User: An arginine on a target helix, paired with a binder aspartate, stands out at this site on 3-dehydroquinate dehydratase. The binder is a nanobody.

Target sequence: MNILVLNGPNLATLGRREVEIYGKETLADIEKAMMHRAGELQSKLRFFQSNHEGALIDEIESRASETDAIIINPGGLSHTSYPLYDALRAFAKPVLEVHISNIFAREEFRHRSVTGAAAVGVITGLGTSSYLLALEFLTRERGR

Starting nanobody: EVQLVESGGGLVQAGGSLRLSCVASGITISGKQLAWYRQPPGNERDWVATIQADGAKYADSVKGRFTVSRDNAKNTLYLQMNSLEPEDTATYYCWDLKGNIWGQGTLVTVSS

Here is the predicted structure of the unmutated complex.
Amino acid sequence: MNILVLNGPNLATLGRREVEIYGKETLADIEKAMMHRAGELQSKLRFFQSNHEGALIDEIESRASETDAIIINPGGLSHTSYPLYDALRAFAKPVLEVHISNIFAREEFRHRSVTGAAAVGVITGLGTSSYLLALEFLTRERGR
Amino acid sequence: EVQLVESGGGLVQAGGSLRLSCVASGITISGKQLAWYRQPPGNERDWVATIQADGAKYADSVKGRFTVSRDNAKNTLYLQMNSLEPEDTATYYCWDLKGNIWGQGTLVTVSS
């Protein structure tokens, strides 16, 4: 299974910014843990991070034909981006949305996920485990 | 208990047509995101088509030849396959994306 793992705005600074909210694990730490688990599950991962809405959309579109599923942490775009929602819907294959922090325990404007409506599910508040559980779900015995 | 049961596979000559059915039980398919996948012999499962509330999407290799549809009254997903080619030979599966539920598959063999 070929899985595209997307990280939106401000996620490149994980481990160095707002660690009380997001923890001390870097994006590279998350990617390493996911790569290890994907190897055990015989899945292939591709990682992409951007602070730019259009770059995330372009990556989805350019990789769509070779991608079986998406795991996305949209960052703040989760709450505001209809264009990203549209791109995730147009992908027409499984999308799982993830968040490191529990978005329901944060500011009221974070309680709604626009992009989450394009996902088959949303995992929030479990740190790195949010990504790993999304990977486990996509690679259950029936999924490959 | 949720089940998806595919049928309609068989042997067909190149250029021919076949319609696959996927009968669902334990869930209602109306408005759900459902997909067809295929697994060629000795290969990984490939995406074929997805139907959702606002339309359908197709893999480039089948676009214009295959049509996905649903009959809500019969709780059945269909795949109409036209202009079949030997490369379409595979076991075809329907999939409930949200529940991650697969059918057992139906074999399609396209002979030249």

How do they meet?

Advisor: All structures and binding effects here are predicted, not measured. Numbering runs sequentially along each chain, without an antibody scheme. The arginine is target R89, which forms a salt bridge with D54 of the binder's CDR2. That loop also covers target A92, while CDR3 lies against target K93 and P94. From the binder's framework, W47, W102 and E44 reach target K93, R142 and R144, respectively. Each design is made from the parent, the best one so far.

User: Binder Q52 hydrogen-bonds to the backbone of target R89. What does Q52Y do?

Advisor: It is predicted to weaken binding, so the parent stays. The design has no reliable pose, leaving the cause unclear.

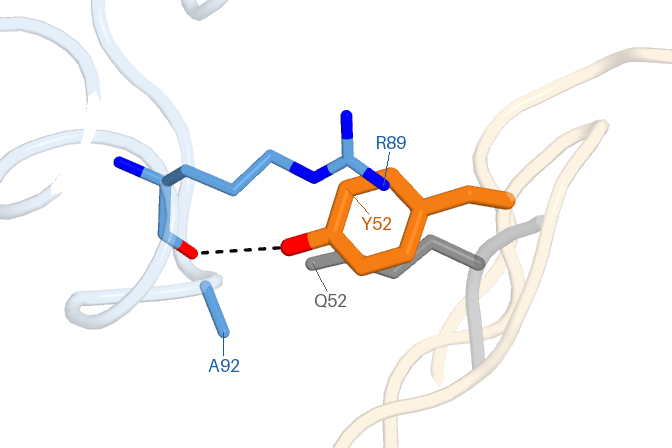
Q52Y is shown near target R89 and A92, with the old side chain gray, the new one orange and target residues blue. Only one of the repeated predictions is pictured each time, with dashes for its possible hydrogen bonds; only those that persist from model to model count as bonds in the text.

User: In CDR3, N100 only grazes target F137, R140 and R142. What about N100F?

Advisor: This design is superior by the score and becomes the parent. F100 rests against target V120 and F137, and binder K98 now meets V120 too. The ring probably suits this hydrophobic patch better than a small polar amide does.

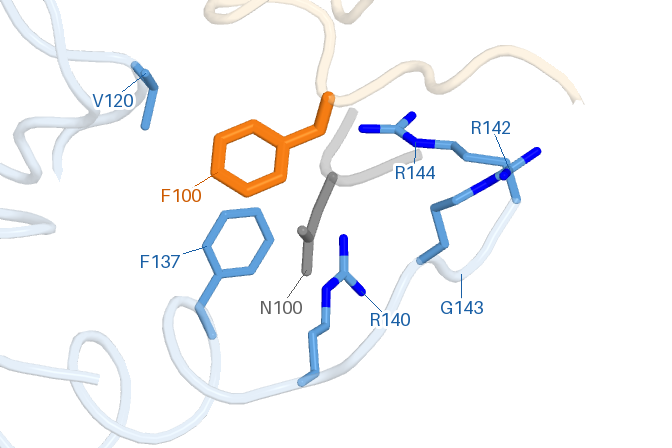
N100F is shown with target V120, F137, R140, R142, G143 and R144.

User: Q52N+D54E+F100S changes the hydrogen bond and salt bridge to target R89, along with the ring on V120 and F137. How does it fare?

Advisor: It is far inferior by the score and is dropped. Its placement is uncertain. Losing the ring or altering the reach toward R89 could hurt, but the effects cannot be separated.

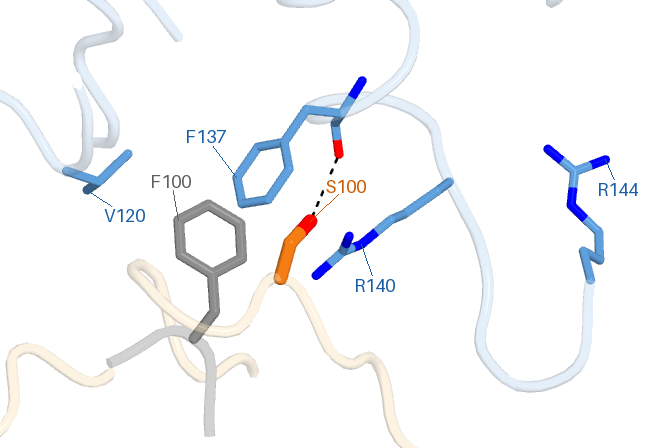
F100S is shown with target V120, F137, R140 and R144.

User: With F100 in the parent, Q52 still bonds to the target's R89 backbone. What does Q52Y do here?

Advisor: The edit is predicted to weaken binding greatly, and Q52 stays. No dependable pose emerges to explain why.

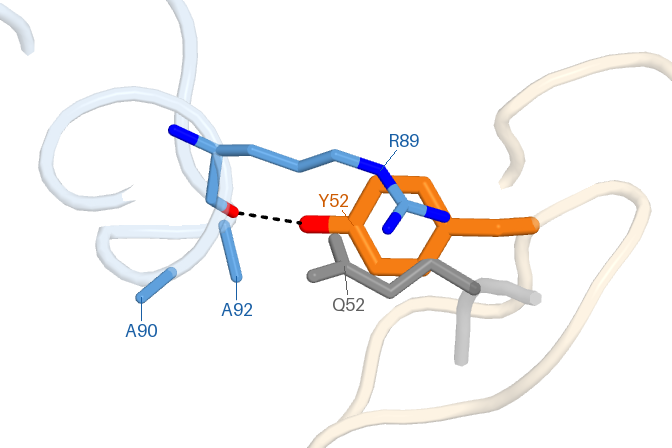
Q52Y is shown with target R89, A90 and A92.

User: CDR2's K57 lies against target A92. What happens with K57Y?

Advisor: Binding is predicted to strengthen, and the edit is carried forward. Y57 covers target A90 as well as A92. Alanines offer a low, nonpolar surface, which a flat ring likely covers better than a flexible, charged lysine.

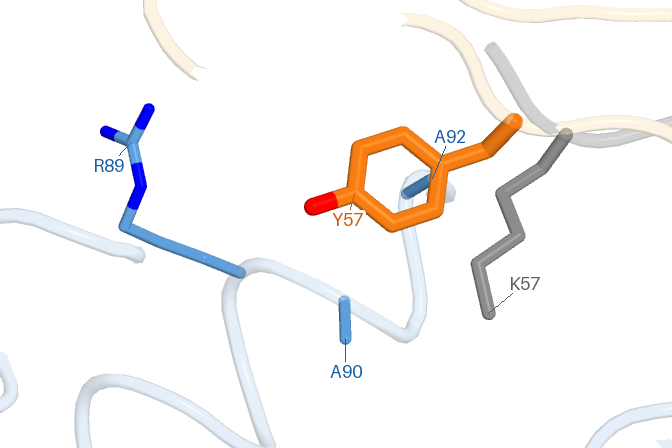
K57Y is shown with target R89, A90 and A92.

User: Binder Y57 covers those alanines, L97 touches target K93, and K98 meets target V120 while bonding to the A117 backbone. What about Y57S+L97R+K98R?

Advisor: By the score it is far inferior, so the parent stands. With no trustworthy pose, I can only infer that trading two packing side chains for a small polar one and a charged one is costly. R97 might also repel target K93.

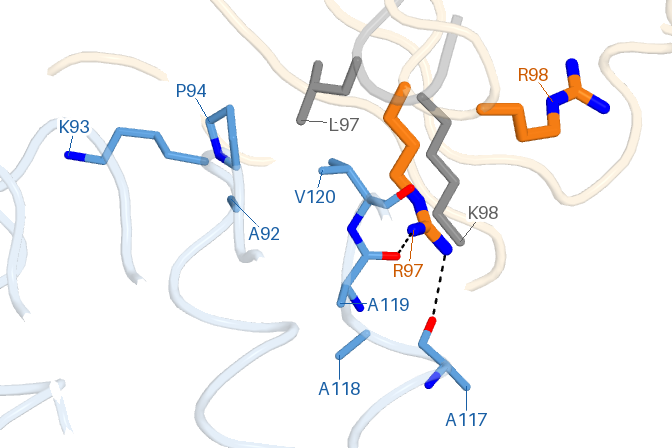
L97R+K98R is shown with target A92 to P94 and A117 to V120.

User: Binder L97 leans on target K93, while binder G99 has no lasting contact. How does L97Y+G99N do?

Advisor: The pair is predicted to weaken binding sharply and is not kept. No clear pose is available. Extra bulk or the loss of glycine's flexibility may disturb CDR3 in this parent.

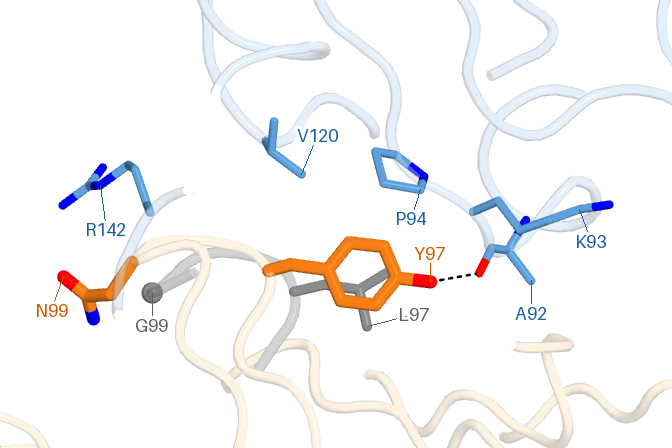
L97Y+G99N is shown with target A92, K93, P94, V120 and R142.

User: And K98R alone, replacing the lysine that touches target V120 and bonds to the A117 backbone?

Advisor: It is about level by the score, so K98 stays. The arginine hydrogen-bonds to the backbones of target A117 and A119 but no longer rests on V120, possibly an even trade. This suggests that K98R was not by itself the problem in Y57S+L97R+K98R.

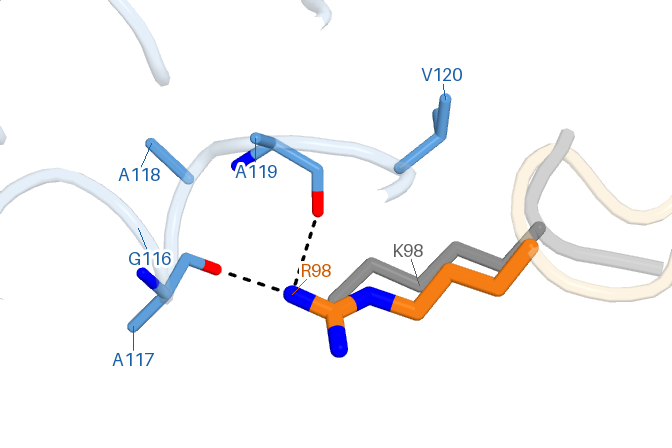
K98R is shown with target G116 to V120.

User: L97M+F100W changes the leucine on target K93 and the ring on target V120 and F137. What is the result?

Advisor: The design is superior by the score and takes over as parent. M97 reaches target P94 and V120 as well as K93, while W100 retains V120 and F137. A longer, flexible chain and a broader ring plausibly fill this nonpolar surface more fully, though neither edit can be credited alone.

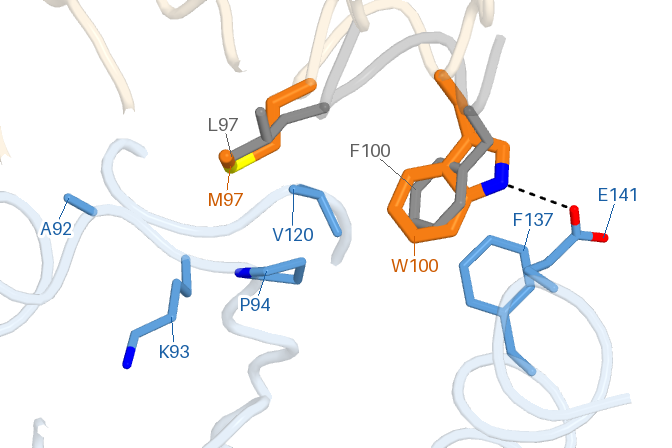
L97M+F100W is shown with target A92, K93, P94, V120, F137 and E141.

User: What if W100N replaces that ring on target V120 and F137 with the original asparagine?

Advisor: That is predicted to weaken binding, so W100 remains. N100 touches target F137 and R142, but both it and binder M97 are now off V120. Binder Q52 gains a hydrogen bond to target R89, which apparently does not make up for the lost hydrophobic cover.

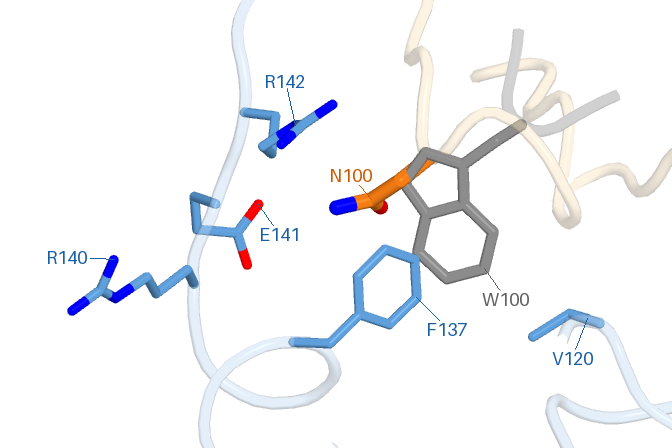
W100N is shown with target V120, F137, R140, E141 and R142.

User: Binder Y57 sits on target A90 and A92, and binder K98 bonds to the target's A117 backbone. What does Y57W+K98P give?

Advisor: A design that is inferior by the score, leaving the parent unchanged. W57 adds target R89 to the alanines, and binder W47 and W100 pick up target A92 and L138, respectively. P98, however, loses the A117 bond and only brushes V120. Proline cannot donate that bond and constrains the loop, which may outweigh the added packing, although W57 could share the blame.

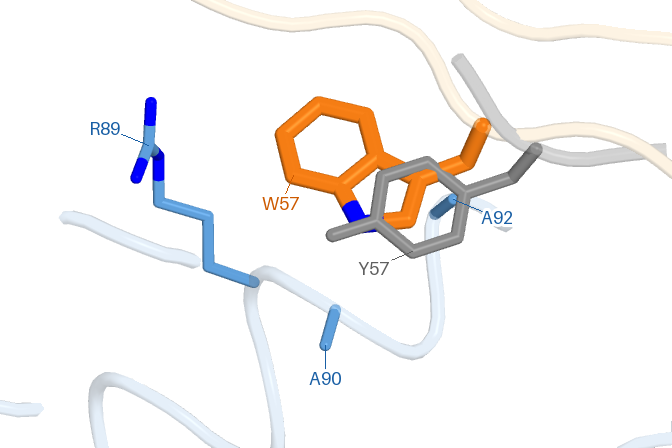
Y57W is shown with target R89, A90 and A92.

User: Binder T50 touches target A92 and bonds to its backbone. T50Y+Y57F+K98L changes it, the ring on the alanines and the lysine bonded to target A117. What follows?

Advisor: Binding is predicted to weaken greatly, and the edits are discarded. The design cannot be placed with confidence. Tyrosine may be too large for the threonine's space, and the other two edits remove hydrogen-bonding groups.

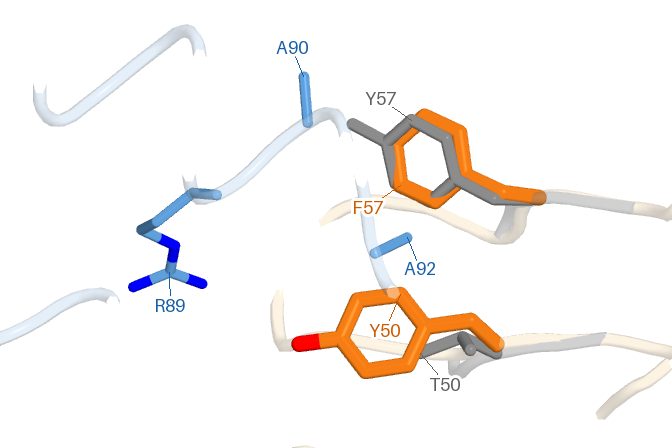
T50Y+Y57F is overlaid on the parent's pose, with target R89, A90 and A92.

User: Binder M97 spans target K93, P94 and V120, and binder G99 still has no steady partner. How about M97Y+G99N?

Advisor: It comes out far inferior by the score, so the parent holds. Y97 keeps those contacts and bonds to the K93 backbone, while N99 just skims target R142. Binder W47, Q52 and W100 gain contacts with target A92, R89 and L138, respectively. These contacts do not explain the loss.

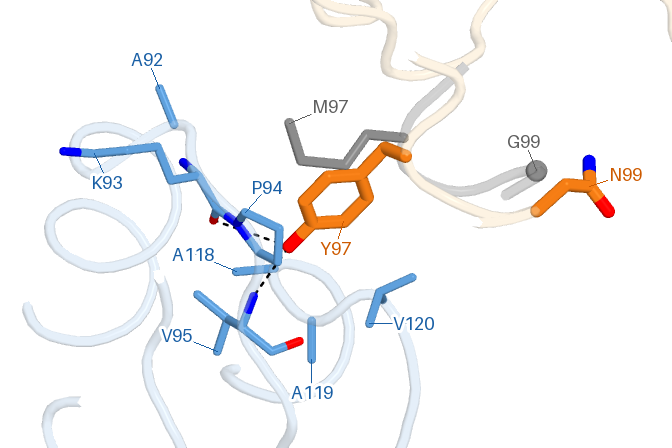
M97Y+G99N is shown with target A92 to V95 and A118 to V120.

User: Q52T+M97I+W100N alters the bond to the target's R89 backbone, the packing on K93, P94 and V120, and the ring on V120 and F137. Where does it land?

Advisor: It is predicted to weaken binding severely and is set aside. The pose is unresolved. W100N is unfavorable alone, so it probably contributes, and the shorter, branched residues at 52 and 97 may add to the cost.

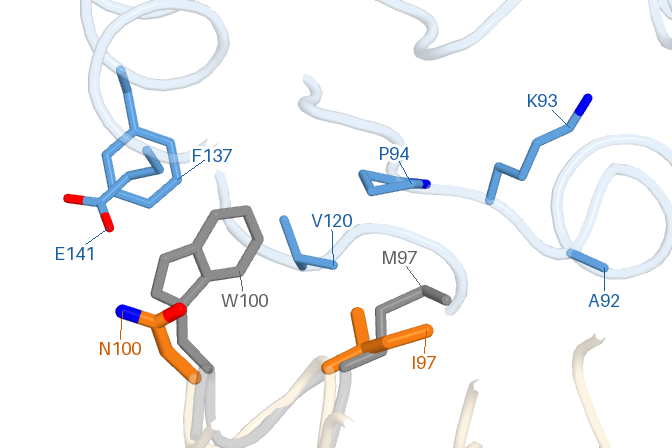
M97I+W100N is overlaid on the parent's pose, with target A92, K93, P94, V120, F137 and E141.

User: Q52Y+M97Y+G99N replaces the glutamine bonded to the target's R89 backbone, the methionine on K93, P94 and V120, and the unengaged glycine. How does it compare?

Advisor: It is superior by the score and becomes the parent. The pose shifts. Y52 keeps the backbone bond and also lies against R89. Y97 retains the methionine's contacts and bonds to the backbone of target A92, while binder K98 and N99 make backbone hydrogen bonds to target R140. Binder W47 gains target A92 and Y57 gains R89, though W95 leaves target P94.

Only Q52Y separates this design from the far inferior M97Y+G99N, yet Q52Y alone is unfavorable in earlier parents. The edits seem to depend on one another, perhaps because both tyrosines fit well only in the shifted pose.

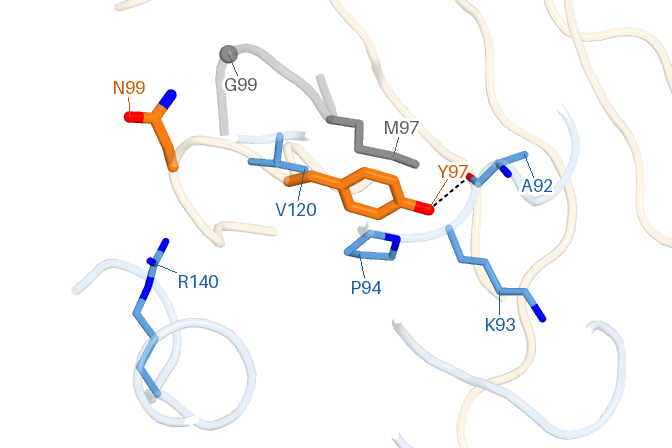
M97Y+G99N is shown with target A92, K93, P94, V120 and R140.

User: Binder Y52 now holds target R89, and Y97 meets target A92, K93, P94 and V120. What does Y52D+Y97K do?

Advisor: It is predicted to weaken binding greatly, so both tyrosines stay. There is no convincing pose. Lost aromatic packing is a likely cause, and the new charges could be repelled by binder D54 and target K93.

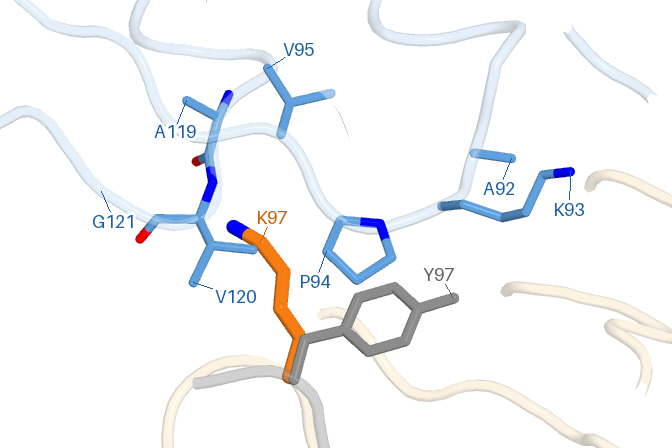
Y97K is overlaid on the parent's pose, with target A92 to V95 and A119 to G121.

User: Which design is best overall?

Advisor: The one carrying Q52Y+K57Y+L97Y+G99N+N100W relative to the start. It is far superior to the start by the score, and its interface is confidently predicted.

Final sequence: EVQLVESGGGLVQAGGSLRLSCVASGITISGKQLAWYRQPPGNERDWVATIYADGAYYADSVKGRFTVSRDNAKNTLYLQMNSLEPEDTATYYCWDYKNWIWGQGTLVTVSS

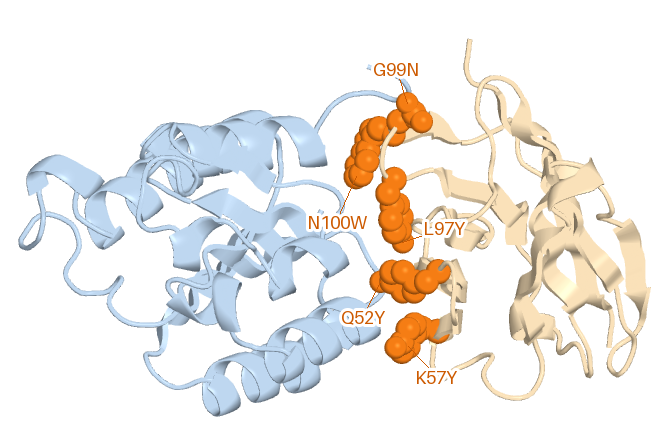
The whole final complex is shown with the target pale blue, the binder pale orange and side chains that differ from the start as orange spheres.

User: What does this target want from a binder?

Advisor: The predictions favor aromatic packing combined with hydrogen bonds to the target's backbone. In CDR2, that means tyrosines at 52 and 57 against target R89, with Y57 also covering A90 and A92. Acidic D54 pairs with R89, and small, polar T50 bonds to the A92 backbone, though neither is edited alone.

In CDR3, they favor tyrosine at 97 over target K93, P94 and V120, but only in company with binder Y52 and N99. Position 100 does best with a large aromatic: in the final pose, W100 lies against target M1, P94, L138 and R140 and bonds to the backbones of R140 and G143. Binder K98 and N99 hold target R140 through their backbones, I101 and W102 cover target R142, and W47 covers target A92 and K93.

The predictions argue against a small polar residue at 100. Designs with a charge at 52 or 97, bulk at 50, serine at 57, or proline or leucine at 98 also fare poorly, though each includes other edits. Added contacts alone do not ensure stronger predicted binding, and edits that lose separately can be favored together.